A nanobody against a DUF2524 family protein

An arginine, long and positively charged, stands on a helix at the edge of a row of leucines. It marks the site where a nanobody meets our target, a DUF2524 family protein from Bacillaceae. All structures and binding effects here are model predictions, and experiments might show something different.

Target sequence: MTHQMEFLHEQLNNARLAVERNQQNDTGYSEAQQYIKLAEEALNEIMQSNDKEDNKEIQRATDLLRLLEETNQATT

Starting nanobody: QVQLVESGGGSVQPGESLRLSCQASGRSLSNLHLAWYRQAPGKQRELVARIYPNGNTRYGDSAWGRFTISRDNTRNTVYLQMTSLNVEDTAVYYCNGIKFEDDDFNLFTDYWGRGTQVTVSS

Predicted complex (target, then binder):
Amino acid sequence: MTHQMEFLHEQLNNARLAVERNQQNDTGYSEAQQYIKLAEEALNEIMQSNDKEDNKEIQRATDLLRLLEETNQATT
Amino acid sequence: QVQLVESGGGSVQPGESLRLSCQASGRSLSNLHLAWYRQAPGKQRELVARIYPNGNTRYGDSAWGRFTISRDNTRNTVYLQMTSLNVEDTAVYYCNGIKFEDDDFNLFTDYWGRGTQVTVSS
């Protein structure tokens, strides 16, 4: 796993925790958006790299980010 | 492991109602993102409805106003109440669950049922 992928996974985990917290008590919307943004930026950097990456790993990260954004927006 | 089993499909006439059920085994549905998808012959699979862990819902364009997704965590079951059915609703309906994974390489896990046939014919 590249250093960039390790950073992406860290941001994805932070985003997941914040989104889950927001789902429970409606108080972490901005924190969740911050981590989602960081994960999006990390993913974009990986996609711009000339290094060979596992395309399945990139696609799964993209799918998770989409669902995290959807979930964070699905607050009352 | 989560297994999803759909039921409640069948043949009905236009204008009638059906209630689909999807029962999970193995683990609780709590904290899963749950959805119904459908696939008509010759068409791509499309989202019908989604229910989020907090209970909020989202509907696909074809379902708006006629279908309702709901969840009963004590029965480990998600439902799709379908009303005012028409011929264009004929499809195989699939139950879907997504579990967020913590800090490993999987990110999330998808679960799919085998589907239940809904046929609407005049």

Numbering runs sequentially along each chain, with no antibody scheme. The target's arginine is R60, and its leucines are L64, L67 and L68. The binder's CDR3 loop lies over them, while CDR1 and CDR2 reach toward the target's C-terminal end. Each step makes mutations in the reference, meaning the best binder design so far.

1. Binder F108, in CDR3, lies against target R60, D63 and L64, with a backbone hydrogen bond to R60. What follows from F to S at position 108? The design ranks far worse, and the model finds no reliable placement for it. Serine could still offer the same backbone, so the missing ring is the likely cause.

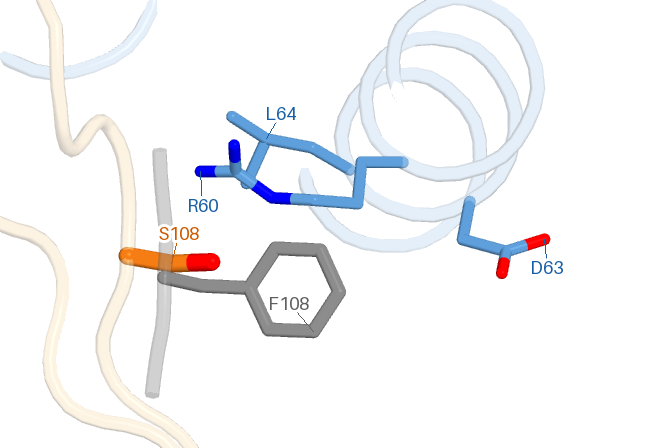
F to S at position 108, with the old side chain gray, the new one orange, and target R60, D63 and L64 blue. In every panel, a dashed line is a polar contact in that particular model; only those that persist from model to model count as bonds in the text.

2. In CDR2, binder N56 touches target A74 and hydrogen-bonds to its backbone. How does N to S at position 56 fare? It is predicted to be advantageous and becomes the reference. Serine keeps the contact without the hydrogen bond. A smaller side chain may fit more easily beside the target's tail, though the contacts alone do not explain the gain.

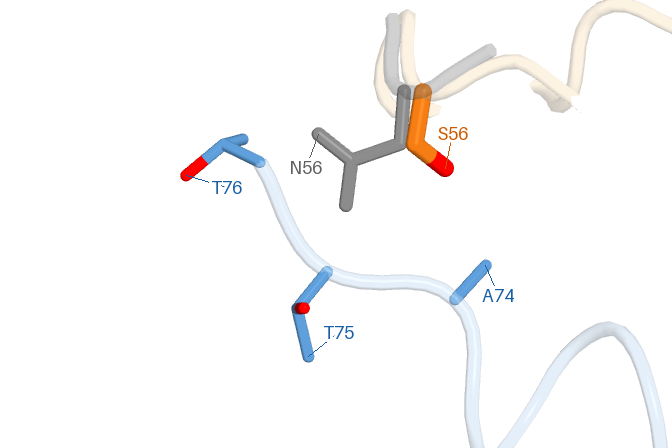
N to S at position 56, beside target A74, T75 and T76.

3. Binder Y52 hydrogen-bonds to target E70 and rests on T71 and A74, and binder R58 forms a salt bridge with E70. Binder P53 and D102 graze target Q23 and R16, respectively. What about Y to K at position 52, P to Q at 53, R to D at 58 and D to Y at 102? We expect a much weaker binder, with no dependable pose. Losing the ring at 52 or placing an acid near target E70 could each contribute.

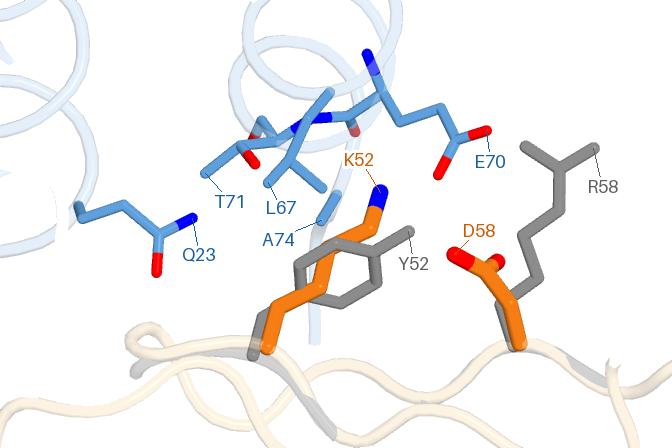
Y to K at position 52 and R to D at 58, laid onto the earlier pose near target E70, T71 and A74.

4. And Y to K at position 52 alone, replacing the tyrosine that meets target E70, T71 and A74? This ranks far worse too, and no convincing complex emerges. Lysine might pair with a glutamate, but its flexible chain apparently cannot replace a broad ring against the helix end.

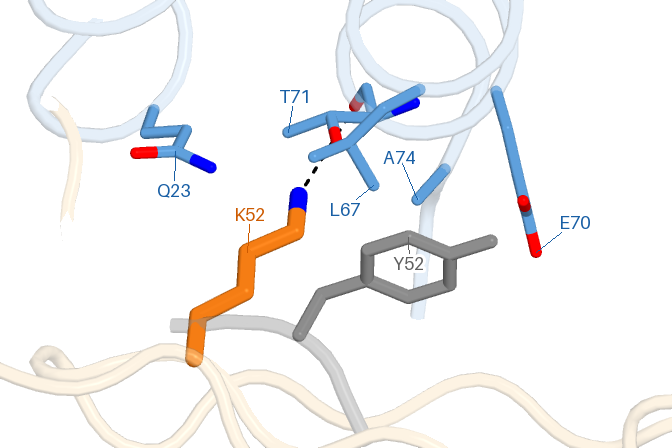
Y to K at position 52, facing target E70, T71 and A74.

5. Binder R58 pairs with target E70, and binder F105 has no lasting partner. Binder L107 touches target L12, R60, A61 and L64, while binder F108 covers R60, D63 and L64. What comes of R to A at position 58, F to N at 105, L to F at 107 and F to W at 108? The set is predicted to be damaging. Both new rings reach target H9 and L64, binder N105 skims M1 and H9, and binder A58 loses E70. The pose shifts, perhaps to accommodate the bulk: binder D110 gains a salt bridge to target R60, but hydrogen bonds to target T71 and Q23 disappear.

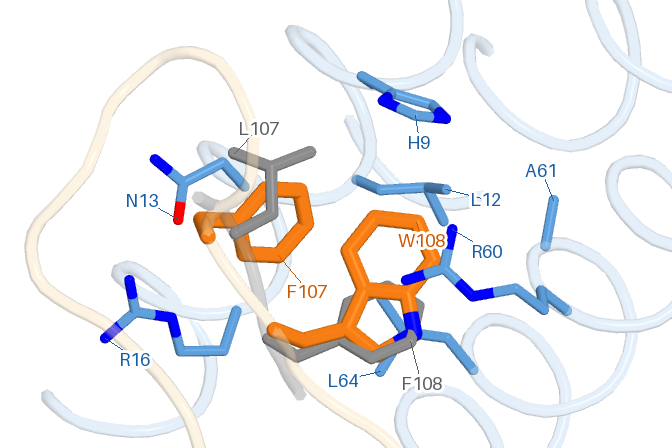
L to F at position 107 and F to W at 108, with the old binder laid onto the new pose near target H9, R60 and L64.

6. Binder S56 touches target A74, binder R58 pairs with target E70, binder F105 is free, and binder L107 nestles by target A61 and L64. Where do S to N at position 56, R to K at 58, F to Y at 105 and L to G at 107 leave us? With a design that ranks far worse and cannot be placed reliably. Glycine removes a hydrophobic side chain and asparagine reverses an earlier gain, so both are suspects.

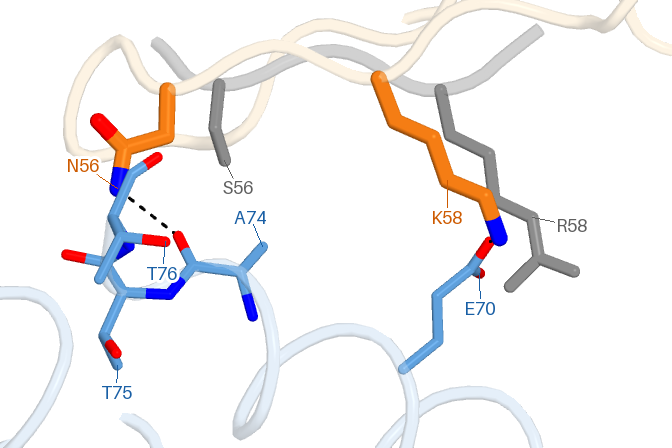
S to N at position 56 and R to K at 58, near target E70 and A74.

7. In CDR1, binder H33 contacts target L67 and T71 and hydrogen-bonds to the threonine. What does H to E at position 33 do? The result is expected to be a stronger binder and is our new reference. Glutamate keeps the hydrogen bond, perhaps as a better acceptor for the hydroxyl. It gives up target L67, which binder F108 now reaches, while binder F100 loses target E20.

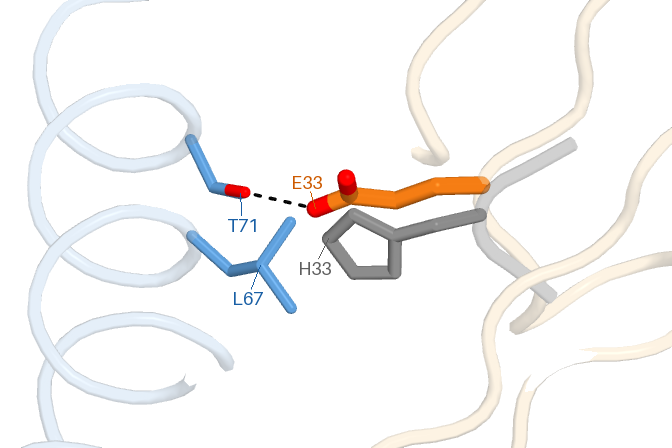
H to E at position 33, beside target L67 and T71.

8. Binder Y52 now rests on target T71 and A74, binder P53 meets target Q23, and binder L107 and F108 cover the patch around target R60 and L64. What happens with Y to F at position 52, P to N at 53, L to F at 107 and F to D at 108? The combination is predicted to be severely damaging, leaving the pose uncertain. Aspartate at 108 plausibly contributes, since it removes the ring and puts negative charge near target D63 and the leucines.

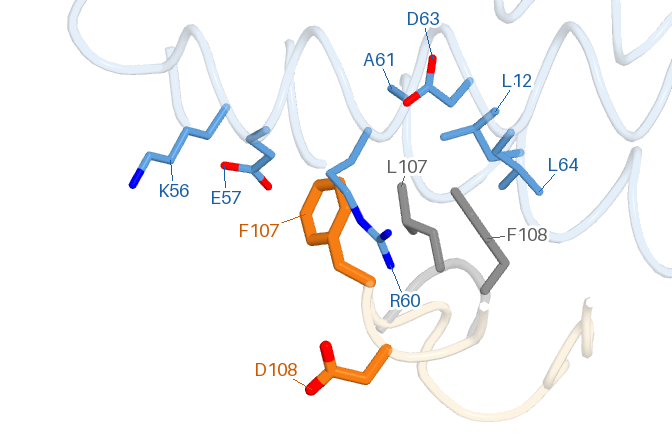
L to F at position 107 and F to D at 108, laid onto the earlier pose near target R60, D63 and L64.

9. Binder F105 has no steady contact with the target. What is the effect of F to Y at position 105? It is predicted to be tolerated, ranking about the same, and the reference stays. Tyrosine finds no partner either, which probably explains the indifference, although binder S56 loses a contact with target T75.

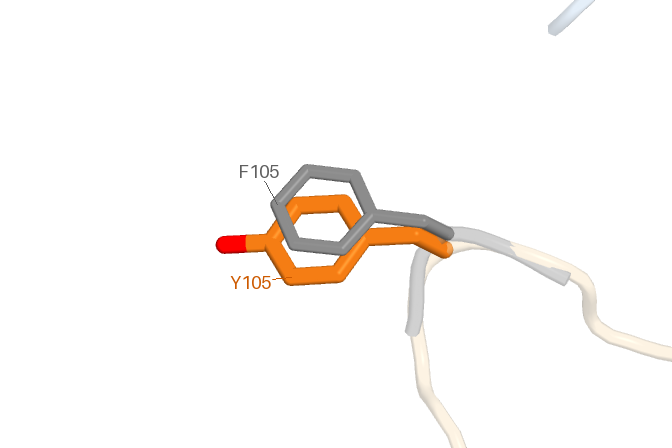
F to Y at position 105, with no target residue close enough to draw.

10. Binder D104 brushes target H9, while binder T57, F105 and D110 make no lasting contact. How should we rate T to A at position 57, D to P at 104, F to Y at 105 and D to E at 110? The design ranks better, and all four mutations enter the reference. Proline settles against target H9, and binder D102 gains a salt bridge with target R16. Proline may stiffen CDR3 in a useful shape, but no single mutation can take the credit.

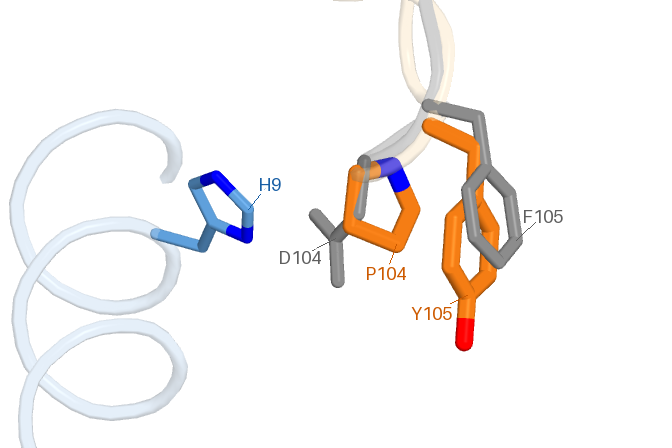
D to P at position 104 and F to Y at 105, with target H9.

11. Binder F100 sits among target R16, L64, L67 and L68. What would F to E at position 100 bring? A far weaker binder is expected, and no trustworthy pose is found. Although the arginine offers an opposite charge, the leucines make this spot largely hydrophobic, and burying a carboxylate there is probably costly.

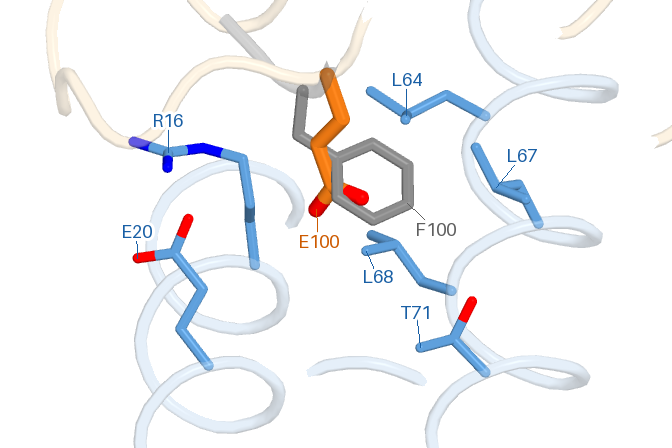
F to E at position 100, among target R16, L64, L67 and L68.

12. Binder L32 has no steady partner, and binder S56 lies along target A74 to T76. Binder D102 pairs with target R16, and binder L107 touches target R60, A61 and L64. What of L to Y at position 32, S to N at 56, D to P at 102 and L to G at 107? The design ranks far worse. In a shifted pose, binder Y32 stays free and binder N56 hydrogen-bonds to target A74, while binder N54 loses that bond. The salt bridge is gone and glycine scarcely reaches target L64, both likely costs.

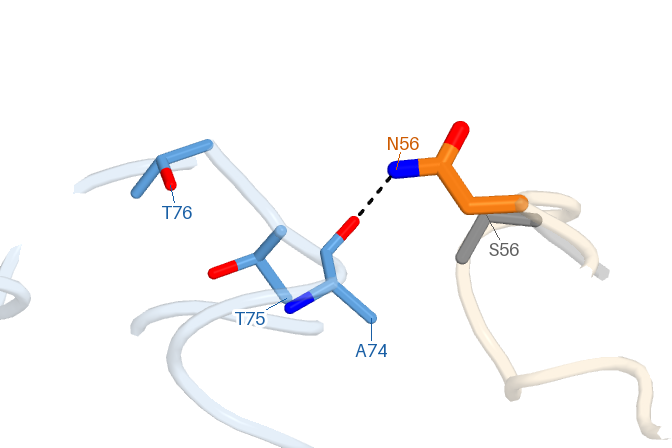
S to N at position 56, alongside target A74, T75 and T76.

13. Binder R58 now only grazes target E70 and Q73, as binder N106 does target R60. Binder D102 pairs with target R16, and binder F108 spans target R60, D63, L64 and L67. How do R to N at position 58, D to R at 102, N to V at 106 and F to Y at 108 turn out? They are predicted to be tolerated, with no clear change, so the reference stands. Tyrosine preserves the ring's contacts, and valine makes a backbone hydrogen bond to target R60. Binder N58 is free, and binder R102 still touches target R16, suggesting that the salt bridge is dispensable in this combination.

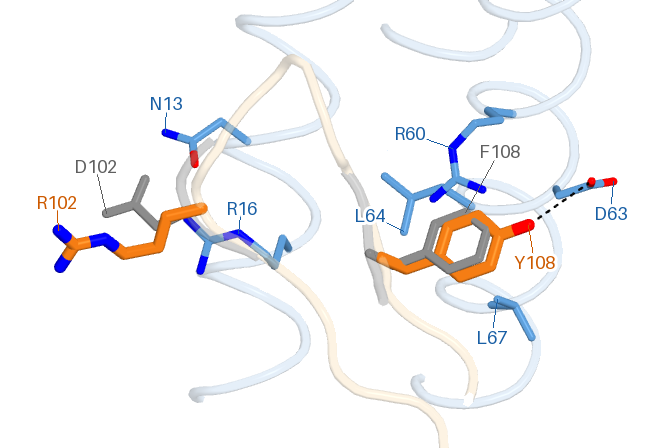
F to Y at position 108 and D to R at 102, near target R16, R60 and L64.

14. Binder N54 has hydrogen bonds involving backbone with target Q23 and A74, as binder E101 does with target R16. Binder R58 skims target E70, and binder L107 lies by target A61 and L64. What follows N to Q at position 54, R to T at 58, E to W at 101 and L to W at 107? The prediction is heavy damage, without a settled complex. Tryptophan may be too large at 107, and glutamine may disturb the fit at 54.

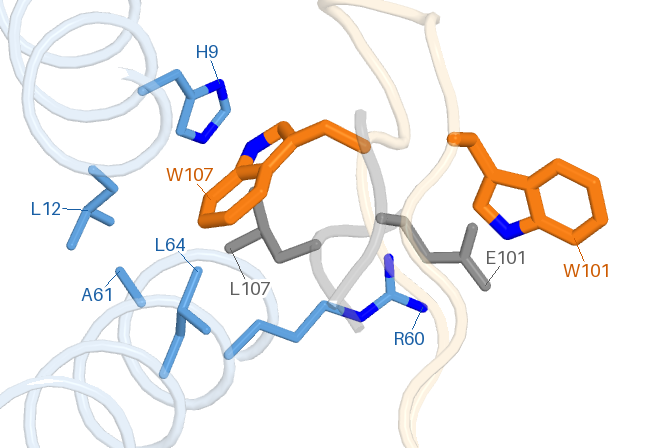
L to W at position 107 and E to W at 101, with target H9, R60, A61 and L64.

15. Binder E33 hydrogen-bonds to target T71, binder Y52 rests on target T71 and A74, binder S56 follows the tail, and binder R58 brushes target E70. What about E to V at position 33, Y to F at 52, S to A at 56 and R to M at 58? This is expected to be a weaker binder. Phenylalanine and alanine keep the old contacts, methionine grazes target E70, and binder R50 gains a salt bridge there. Valine hardly reaches target T71, making the lost hydrogen bond a plausible cause.

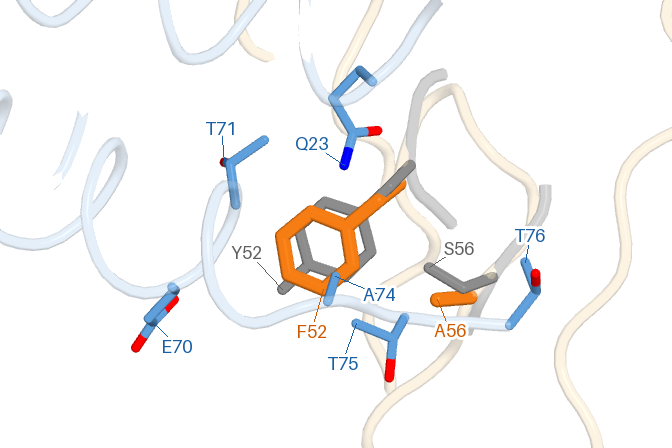
Y to F at position 52 and S to A at 56, near target E70, T71 and A74.

16. Binder S56 lines the target's tail, binder R58 skims target E70, and binder F100 and F108 share target L64 and L67. Where would S to T at position 56, R to D at 58, F to H at 100 and F to M at 108 rank? Far worse than the reference, with no reliable placement. A more polar ring and a flexible chain may cover the leucines poorly, and the new acid could repel target E70.

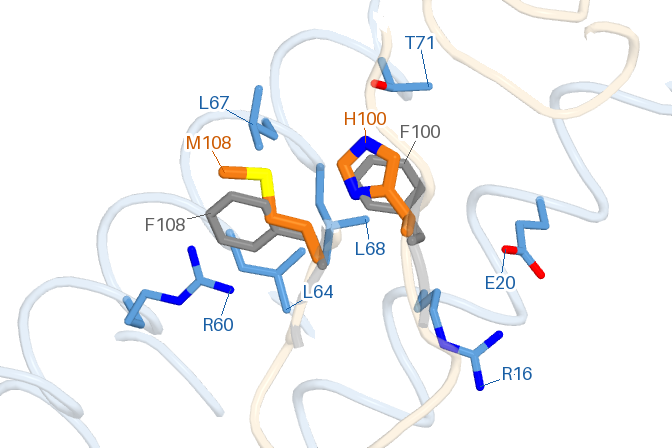
F to M at position 108 and F to H at 100, laid onto the earlier pose near target R60, L64 and L67.

17. Binder Y52 and S56 meet target A74, while binder F100 and L107 meet target L64. What results from Y to H at position 52, S to T at 56, F to Y at 100 and L to V at 107? A much weaker binder is predicted, its pose unresolved. Each mutation looks conservative, but smaller side chains at 52 and 107 and a hydroxyl among the leucines may together spoil the fit.

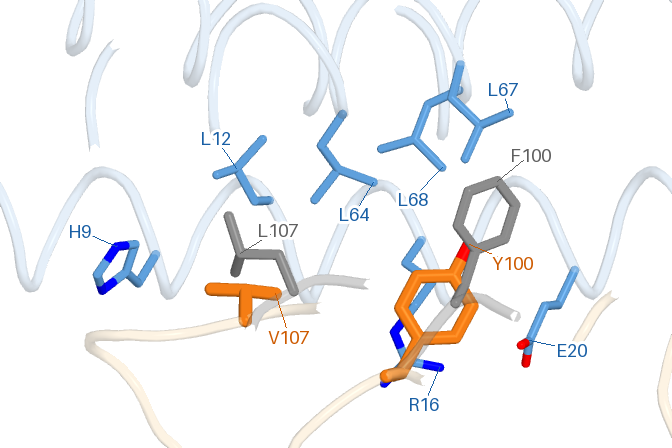
F to Y at position 100 and L to V at 107, near target R16, L64 and L68.

18. Binder R58 grazes target E70, binder D102 pairs with target R16, and binder F100 and F108 cover the leucines. How do R to Y at position 58, F to Y at 100, D to W at 102 and F to V at 108 fare? They are predicted to be very damaging, and the model cannot settle on a complex. Losing the ring at 108 fits earlier results, while tyrosine at 100 cannot be judged separately.

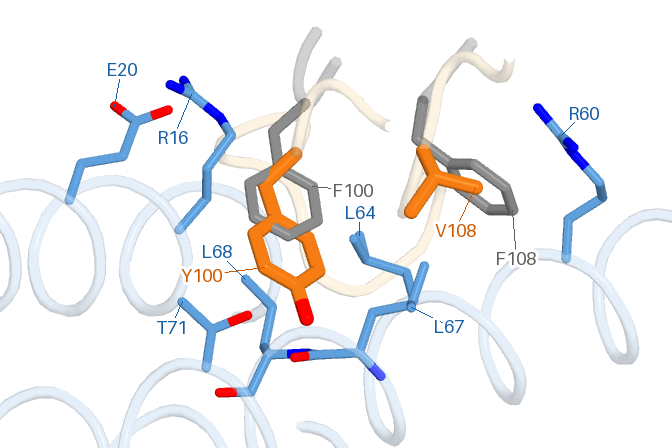
F to Y at position 100 and F to V at 108, laid onto the earlier pose near target R60, L64 and L67.

19. Binder N54 links target Q23 and A74, binder E101 has a backbone hydrogen bond with target R16, binder P104 touches target H9, and binder F108 lies across target R60 and the nearby leucines. What comes of N to L at position 54, E to D at 101, P to Q at 104 and F to Q at 108? The design ranks far worse and lacks a credible pose. The missing ring is again a likely contributor, possibly with the loss of the polar side chain at 54.

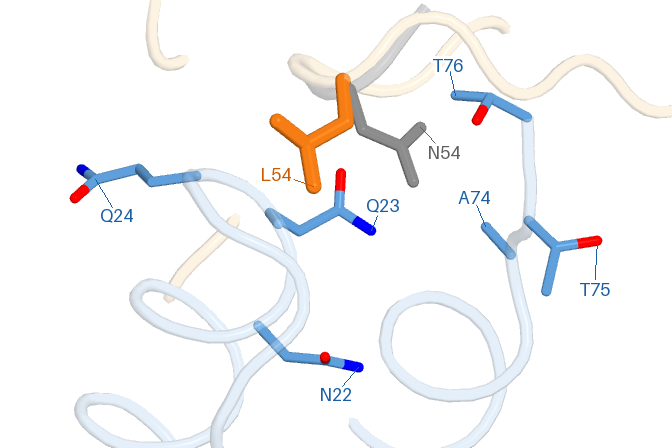
N to L at position 54, laid onto the earlier pose near target Q23, A74 and T76.

The best design is the reference from step 10. It carries H to E at position 33, N to S at 56, T to A at 57, D to P at 104, F to Y at 105 and D to E at 110. It ranks far better than the start, and its interface is predicted with confidence.

Final nanobody: QVQLVESGGGSVQPGESLRLSCQASGRSLSNLELAWYRQAPGKQRELVARIYPNGSARYGDSAWGRFTISRDNTRNTVYLQMTSLNVEDTAVYYCNGIKFEDDPYNLFTEYWGRGTQVTVSS

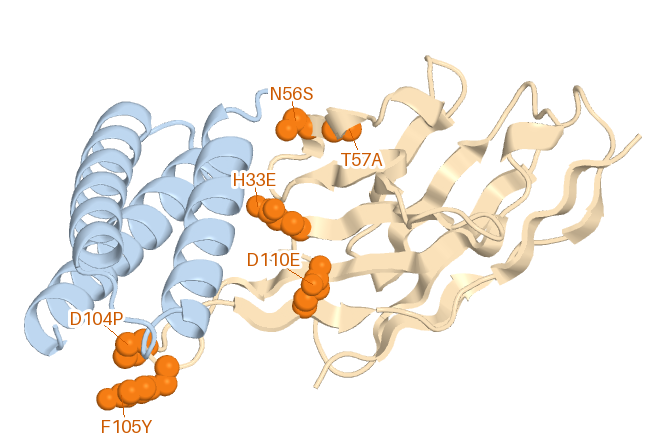
The whole final complex, with the target pale blue, the binder pale orange and side chains that differ from the start as orange spheres.

So what does this target want? The predictions favor hydrophobic cover for its leucines, supplied by binder F100, L107 and F108. Single mutations support the rings at 100 and 108, and tyrosine at 108 is tolerated in one combination. Leucine appears to be a suitable size at 107, though that evidence comes only from grouped mutations.

Toward the target's tail, they favor an aromatic ring at binder position 52, a glutamate at 33 to accept a hydrogen bond from target T71, and serine over asparagine at 56, with binder N54 linking target Q23 and A74. Binder P104 against target H9 and binder D102 against target R16 accompany a gain, but their separate worth is uncertain. The predictions argue against trading the rings at 52, 100 and 108 for charged or small polar side chains, even beside an inviting opposite charge, and more tentatively against shrinking or enlarging the leucine at 107.